# A nanobody against the DRBM domain of ribonuclease 3

The surface this nanobody covers combines parts of two helices, a stretch of β-strand and the adjoining loops. It belongs to the double-stranded RNA-binding (DRBM) domain of ribonuclease 3 from Gloeobacter violaceus.

Target sequence: NHKSALQELTQKLAAGELPEYRLVDPGPPFRYEVWALGRLWGSGEGPSKKLAQQRAARGAYAALRS

Starting binder: QVQLVESGGGLAKPGGSLRLSCVATGTDSILSNKGWYRQAPGKDRELVAEIKRVGDINYADSVKGRFTISRDDAKNAVYLQMSDLKSEDTAVYYCNIKEKLGLLPPGGTEDYWGQGTRVTVSS

Co-folded model of the target and the binder:
Amino acid sequence: NHKSALQELTQKLAAGELPEYRLVDPGPPFRYEVWALGRLWGSGEGPSKKLAQQRAARGAYAALRS
Amino acid sequence: QVQLVESGGGLAKPGGSLRLSCVATGTDSILSNKGWYRQAPGKDRELVAEIKRVGDINYADSVKGRFTISRDDAKNAVYLQMSDLKSEDTAVYYCNIKEKLGLLPPGGTEDYWGQGTRVTVSS
């Protein structure tokens, strides 16, 4: 679950830091951005809000890990 | 304006120790990967050690077990403890900071280098 993995990562980087999911296209397809540490880290879209958020979280996780 | 200030280089005898320090200003330490590179005369610059913001550490094979990298995010600093120094460790050592900027323009990673600090290991 990339949303859970992303949350763990942001907490490791800064205590109390949580990912913020912002709906940027109400869809369908739905498009979300994921913000953390004052910056945009990922974006994703999908046929449901849940899938769009998961795809955004996957991208953000990879960006923060690199 | 980003500035990297390196210190701790100098002359050591084989088997000796040195501790390199690099303190940065103008970058966000928790968004940065930090590392040390070195360049010996007539050779290409090579990675010595890297410590990522997520805590992962990588060492060159030639220094494993002898060198230790660490970071202090409150001071925006990265350190290299060098022990059991050998003549082949003689080089100019460069601090490197890679700050991650996220997806919004300008985006990507900003790559910063120190001016270098000389380490000479000789009997």
């Amino acid at each position: 679950n990339h949303k859970s993995a992303l949350q763990e990562l942001t907490q490791k980087l800064a205590a109390g830091e949580l990912p913020e999911y912002r709906l940027v296209d109400p869809g369908p397809p739905f498009r979300y951005e994921v913000w953390a540490l004052g910056r945009l880290w990922g974006s994703g879209e999908g046929p449901s809000k849940k899938l769009a958020q998961q795809r955004a979280a996957r991208g953000a996780y990879a960006a923060l890990r690199s | 304006q980003v500035q990297l200030v390196e210190s701790g280089g100098g002359l050591a005898k084989p088997g000796g120790s040195l501790r390199l320090s690099c303190v940065a200003t103008g970058t966000d330490s928790i968004l940065s990967n930090k590392g040390w590179y070195r360049q010996a005369p007539g050779k290409d610059r090579e990675l010595v050690a890297e410590i990522k913001r997520v805590g992962d550490i990588n060492y060159a094979d030639s220094v494993k077990g002898r060198f230790t990298i660490s970071r202090d995010d409150a001071k925006n600093a990265v350190y290299l403890q060098m022990s059991d120094l050998k003549s082949e460790d003689t080089a100019v050592y460069y601090c490197n900071i890679k700050e991650k900027l996220g997806l919004l323009p300008p985006g990507g990673t900003e790559d910063y280098w120190g001016q270098g600090t000389r380490v000479t290991v000789s009997s």

Residues are numbered sequentially along each chain, not by an antibody scheme. The target's helices contribute Leu9, Lys12, Leu13, Ala63, Leu64 and Arg65. The strand runs from Arg39 through Leu40, Trp41 and Gly42 to Ser43, while Leu37 and Ser66 lie in loops.

All structures and binding outcomes here are computed predictions, and none comes from an experiment. Each trial mutates the incumbent, the best design so far, and is compared with it.

## Trial 1: V54F+L103I

In the binder's CDR2, Val54 rests against target Leu9 and Arg65 and makes a backbone hydrogen bond to Lys12. In CDR3, Leu103 lies along target Leu40, Trp41 and Gly42, with a backbone-to-backbone hydrogen bond to Leu40.

Consider V54F+L103I: relative to the starting design, predicted affinity is raised, and this variant becomes the incumbent. Phe54 reaches target Leu13 and Leu64 as well as Leu9, Lys12 and Arg65, though the hydrogen bond to Lys12 goes. Ile103 keeps the old contacts. Nearby, binder Arg53 and Lys100 replace Asn33 in bonding to target Ser66, and Arg53 loses its Ala63 bond and its packing against Leu64. The ring plausibly covers the helical leucines better, but neither mutation is tested alone, so the credit cannot be assigned.

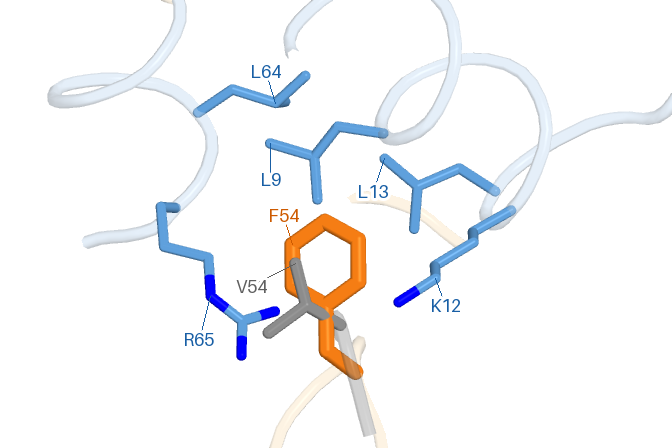
V54F is shown with the old side chain in gray, the new one in orange, and target Leu9, Lys12, Leu13, Leu64 and Arg65 in blue. The close-ups each come from a single predicted structure, whose polar contacts are dashed; the text follows the consensus of the predictions, so the two can differ.

## Trial 2: L101Y

Binder Leu101, in CDR3, only grazes target Arg39.

Carrying L101Y, the binder is predicted to bind worse than the incumbent. Tyr101 does settle against Arg39, and aromatic rings often pair well with arginine, so the contacts do not explain the loss.

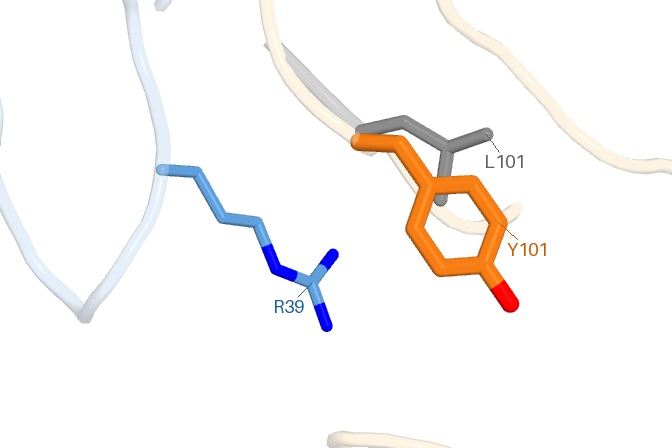
L101Y is shown beside target Arg39.

## Trial 3: F54K

Binder Phe54 sits among target Leu9, Lys12, Leu13, Leu64 and Arg65.

Introduced into this binder, F54K is a large setback for predicted binding. No reliable arrangement of the complex emerges, so there are no new contacts to read. Lysine probably suits this site poorly because it brings a charge among leucines, close to the already positive Lys12 and Arg65.

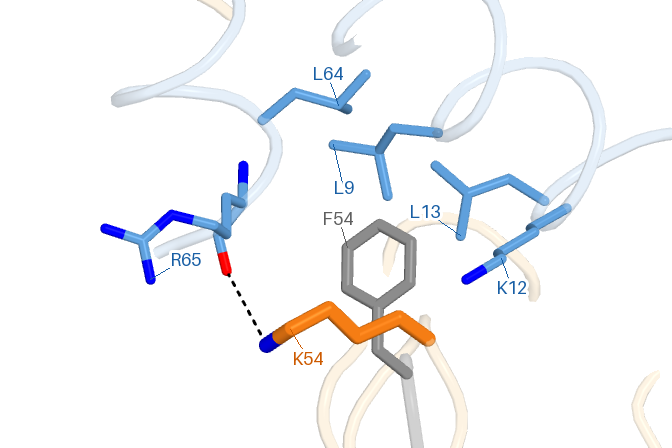
F54K is shown with target Leu9, Lys12, Leu13, Leu64 and Arg65.

## Trial 4: I30T+K100L

Binder Ile30, in CDR1, brushes target Leu13, Ala14 and Leu37. Lys100, in CDR3, leans on target Trp41, hydrogen-bonds to Ser66 and makes a backbone hydrogen bond to Arg39.

When you put I30T+K100L into the binder, computed affinity falls. Thr30 retains only a faint contact with Leu13. Leu100 keeps the Arg39 bond and the Trp41 contact and adds Leu64, but the Ser66 bond disappears, and binder Ile103 no longer packs against Leu40. Losing lysine's polar tip may matter, although the smaller residue at position 30 could also be responsible.

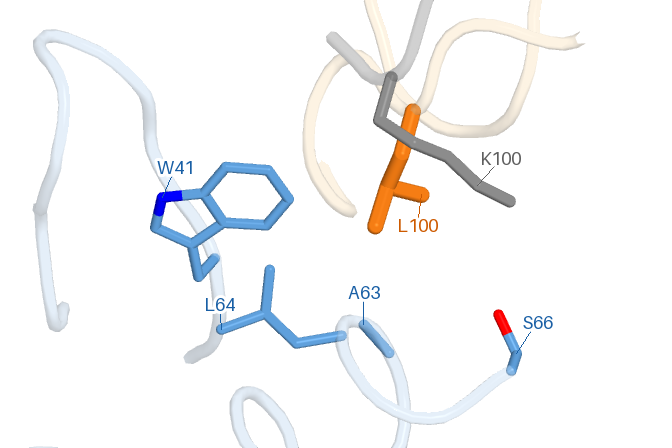
K100L is shown with target Trp41, Ala63, Leu64 and Ser66.

## Trial 5: L104G

Binder Leu104, in CDR3, presses against target Leu40.

The L104G variant probably binds more strongly, according to the prediction, and becomes the incumbent. Gly104 hardly touches Leu40, so added contact cannot be the reason. Glycine permits backbone angles that other residues find difficult, and it may let the loop sit more comfortably along the target strand.

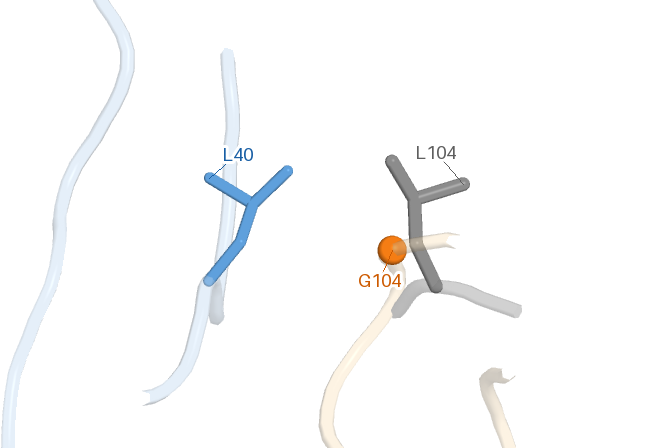
L104G is shown beside target Leu40.

## Trial 6: I103W

Binder Ile103 lies along target Leu40, Trp41 and Gly42, and its backbone hydrogen-bonds to that of Leu40.

With I103W in place, the target is predicted to be engaged far worse than by the incumbent. Trp103 preserves those interactions and extends to Ser43, so the contacts alone do not account for the drop. The bulky ring may be hard to accommodate where the two backbones meet, whereas leucine and isoleucine both fit.

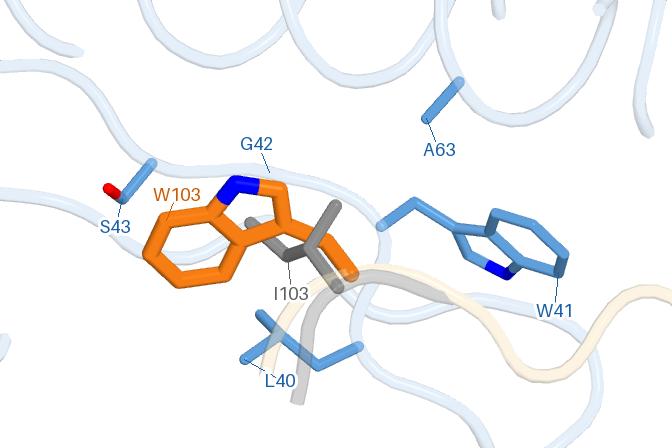
I103W is shown with target Leu40, Trp41, Gly42, Ser43 and Ala63.

## Trial 7: D56S+G104E

Binder Asp56, in CDR2, forms a salt bridge with target Arg65 in the starting design but has no persistent target contact in the incumbent. Gly104 just skims target Leu40.

Consider D56S+G104E: predicted affinity is lowered sharply. Ser56 likewise has no lasting partner, while Glu104 lies against Leu40. A carboxylate beside leucine, the loss of glycine's freedom, or the removal of a negative charge near Arg65 could each hurt. This pair of mutations cannot distinguish among them.

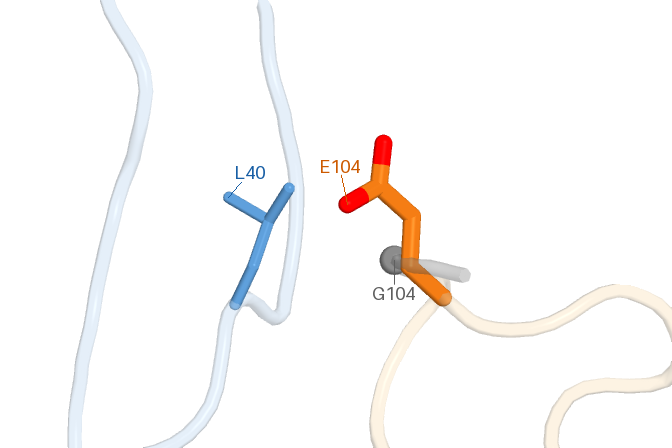
G104E is shown beside target Leu40.

## Trial 8: R53D

Binder Arg53, in CDR2, rests on target Leu13 and hydrogen-bonds to the backbone of Leu64 and Ser66.

Carrying R53D, the binder is expected to bind worse than the incumbent. Asp53 still contacts Leu13 but makes neither hydrogen bond, and binder Lys100 picks up a bond to the Leu64 backbone. The end of a helix exposes carbonyl oxygens, which suit a long, positive hydrogen-bond donor. Aspartate is short and cannot donate through its charged side chain, which likely explains the loss.

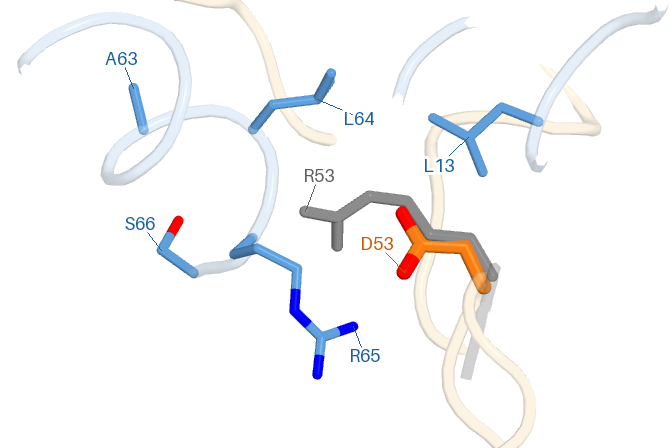
R53D is shown with target Leu13, Ala63, Leu64, Arg65 and Ser66.

## Trial 9: L31D

Binder Leu31, in CDR1, nestles against target Leu37, Arg39 and Trp41.

Introduced into this binder, L31D is a major setback for modelled binding, and the complex cannot be placed with confidence. Despite the nearby arginine, this site seems to need a nonpolar occupant. Burying a carboxylate between leucine and tryptophan would cost it favorable interactions with water.

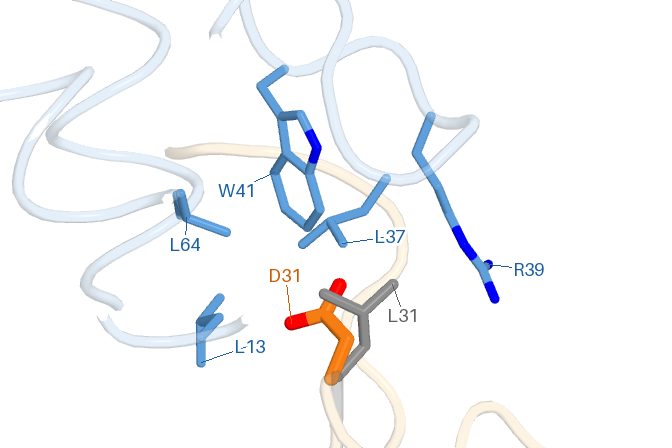
L31D, laid onto the earlier design's pose, is shown with target Leu13, Leu37, Arg39, Trp41 and Leu64.

## Trial 10: L31I+L101F

Binder Leu31 contacts target Leu37, Arg39 and Trp41, while Leu101 lightly touches target Arg39 and Leu40.

When you put L31I+L101F into the binder, predicted affinity falls steeply. Ile31 keeps Leu37 and Arg39 but loses Trp41, perhaps because isoleucine branches closer to the backbone. Phe101 lies against Arg39, as tyrosine does in the unfavorable trial 2. Either mutation, or both, could be responsible.

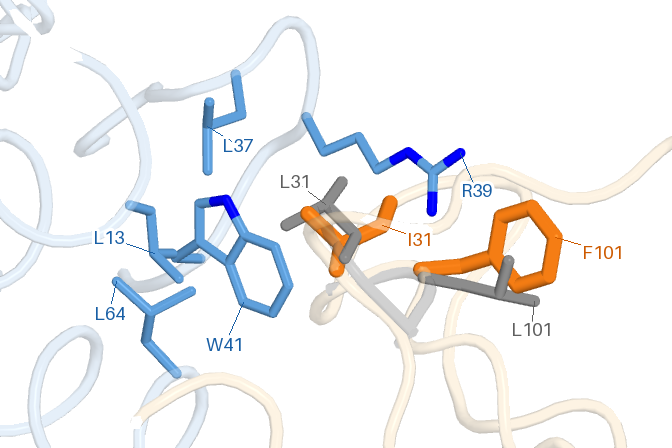
L31I+L101F is shown with target Leu13, Leu37, Arg39, Trp41 and Leu64.

## Trial 11: G102R

Binder Gly102, in CDR3, makes only glancing contact with target Leu40 and Trp41.

The G102R variant probably binds far less strongly, and the prediction yields no dependable pose. This position directly precedes Ile103 and its backbone bond to the strand. A long side chain may find no room here, or the loop may need glycine's flexibility.

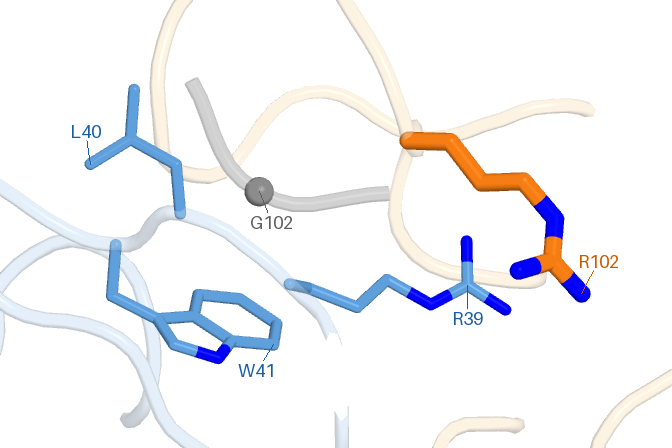
G102R, laid onto the earlier design's pose, is shown with target Arg39, Leu40 and Trp41.

## Trial 12: D28E

Binder Asp28, in CDR1, lies at the fringe of the interface, just touching target Leu37 and Arg39.

With D28E in place, the target is predicted to be engaged about as well as by the incumbent, which is retained. Glu28 grazes only Arg39, and binder Ile30 now rests against Leu37. Lengthening the side chain while keeping its charge seems to matter little at this edge.

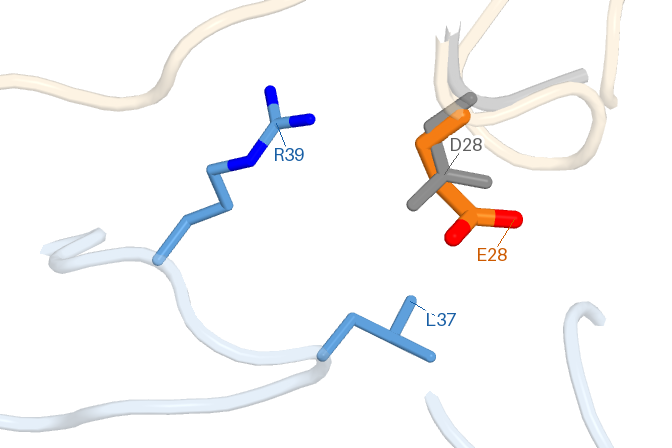
D28E is shown with target Leu37 and Arg39.

## Trial 13: L101E

Binder Leu101 sits loosely beside target Arg39 and Leu40.

Consider L101E: computed affinity is lowered greatly. Glu101 forms a salt bridge with Arg39, which looks favorable and does not explain the result. Tyrosine, phenylalanine and glutamate all engage Arg39 more closely than leucine does, and all appear in poorer designs. Leucine may instead help by supporting the shape of CDR3.

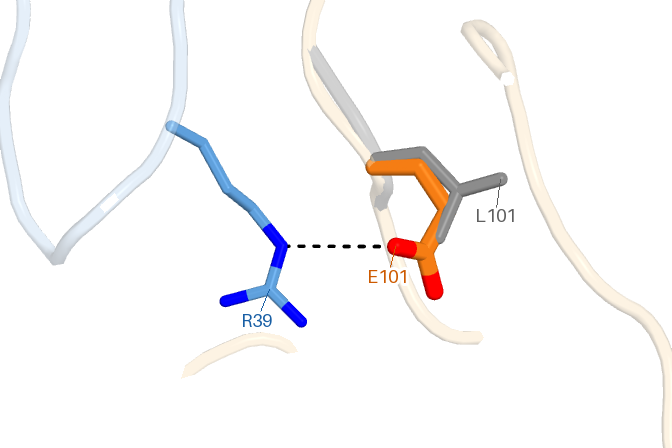
L101E is shown beside target Arg39.

## Trial 14: L31M

Binder Leu31 fills the space by target Leu37, Arg39 and Trp41.

Carrying L31M, the binder is predicted to bind worse than the incumbent. Met31 keeps the same partners, and binder Asp56 regains its salt bridge with target Arg65, so the contacts show no obvious deficit. Methionine's nonpolar character may be why it fares better than aspartate, while its flexible, unbranched chain may fit less snugly than leucine.

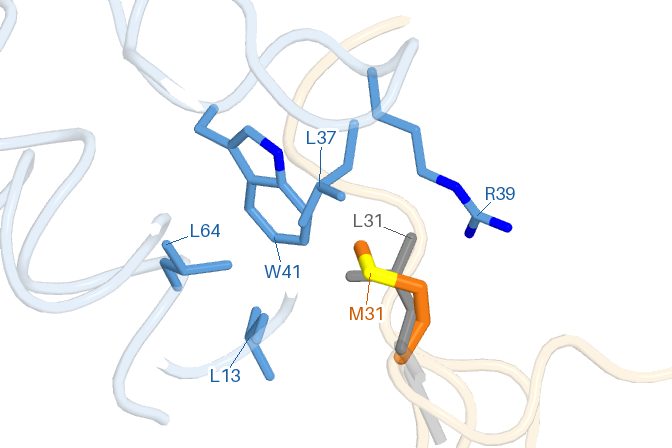
L31M is shown with target Leu13, Leu37, Arg39, Trp41 and Leu64.

## Trial 15: G102L

Binder Gly102 passes close to target Leu40 and Trp41, with little contact.

Introduced into this binder, G102L is a severe setback for predicted binding, and again no trustworthy complex emerges. Since neutral leucine and charged arginine have the same effect, the likely problem is bulk or backbone geometry rather than charge.

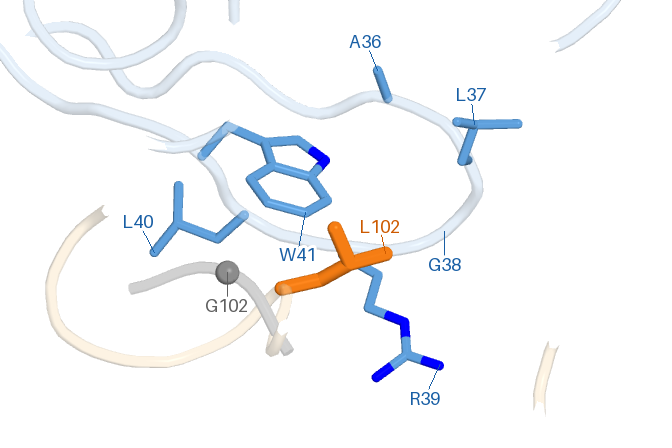
G102L, laid onto the earlier design's pose, is shown with target Ala36 through Trp41.

## Trial 16: D28N

Binder Asp28 makes marginal contact with target Leu37 and Arg39.

When you put D28N into the binder, predicted affinity rises, and this variant becomes the incumbent. Asn28 touches the same residues just as lightly, so the contacts do not explain the gain. Because glutamate is neutral in outcome and asparagine helps, removing the negative charge may be what counts, even with an arginine nearby.

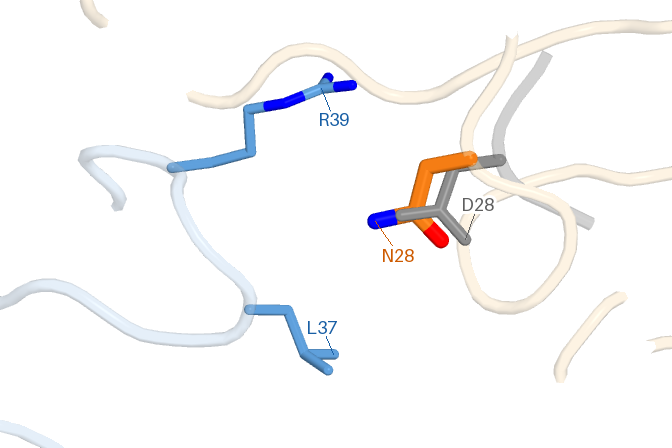
D28N is shown with target Leu37 and Arg39.

## The final design

The best design overall carries D28N+V54F+L103I+L104G. It is predicted to bind far better than the starting nanobody, with moderate confidence in the modelled interface.

Final binder: QVQLVESGGGLAKPGGSLRLSCVATGTNSILSNKGWYRQAPGKDRELVAEIKRFGDINYADSVKGRFTISRDDAKNAVYLQMSDLKSEDTAVYYCNIKEKLGIGPPGGTEDYWGQGTRVTVSS

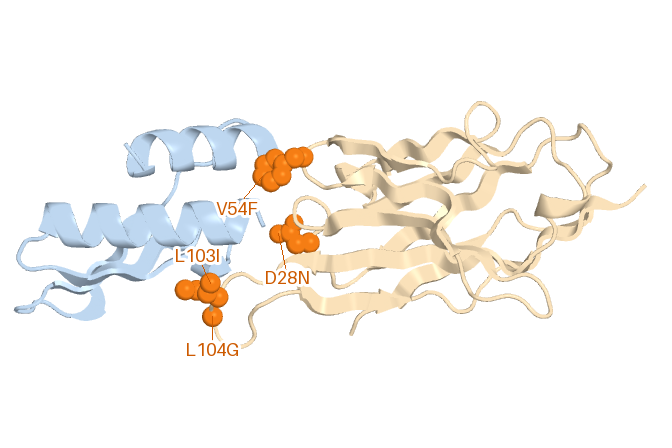
The whole final complex is shown with the target in pale blue, the binder in pale orange, and the side chains that differ from the start as orange spheres.

## What this target wants from a binder

On the helical side, the predictions favor a large nonpolar residue at binder position 54, where phenylalanine covers target Leu9, Lys12 and Leu13 in the final model. Beside it, they favor a long hydrogen-bond donor such as Arg53, reaching the backbone of target Leu64 and Ser66. Binder Ile30 also rests on Leu13.

On the strand side, they favor leucine at binder position 31, against target Leu37, Arg39 and Trp41, and a medium aliphatic residue at 103, whose backbone bonds to target Leu40. Binder Lys100 links the two sides by contacting target Arg39, Trp41 and Ser66. Binder Glu99 forms a salt bridge with Arg39, though no trial tests its value. Around these anchors, the predictions prefer leucine at 101, glycine at 102 and 104, and uncharged asparagine at 28.

They disfavor lysine at 54, aspartate at 31 or 53, tryptophan at 103 and bulky side chains at 102. They also give no support to chasing target Arg39 with a ring or an acid at 101, where closer contact accompanies weaker predicted binding.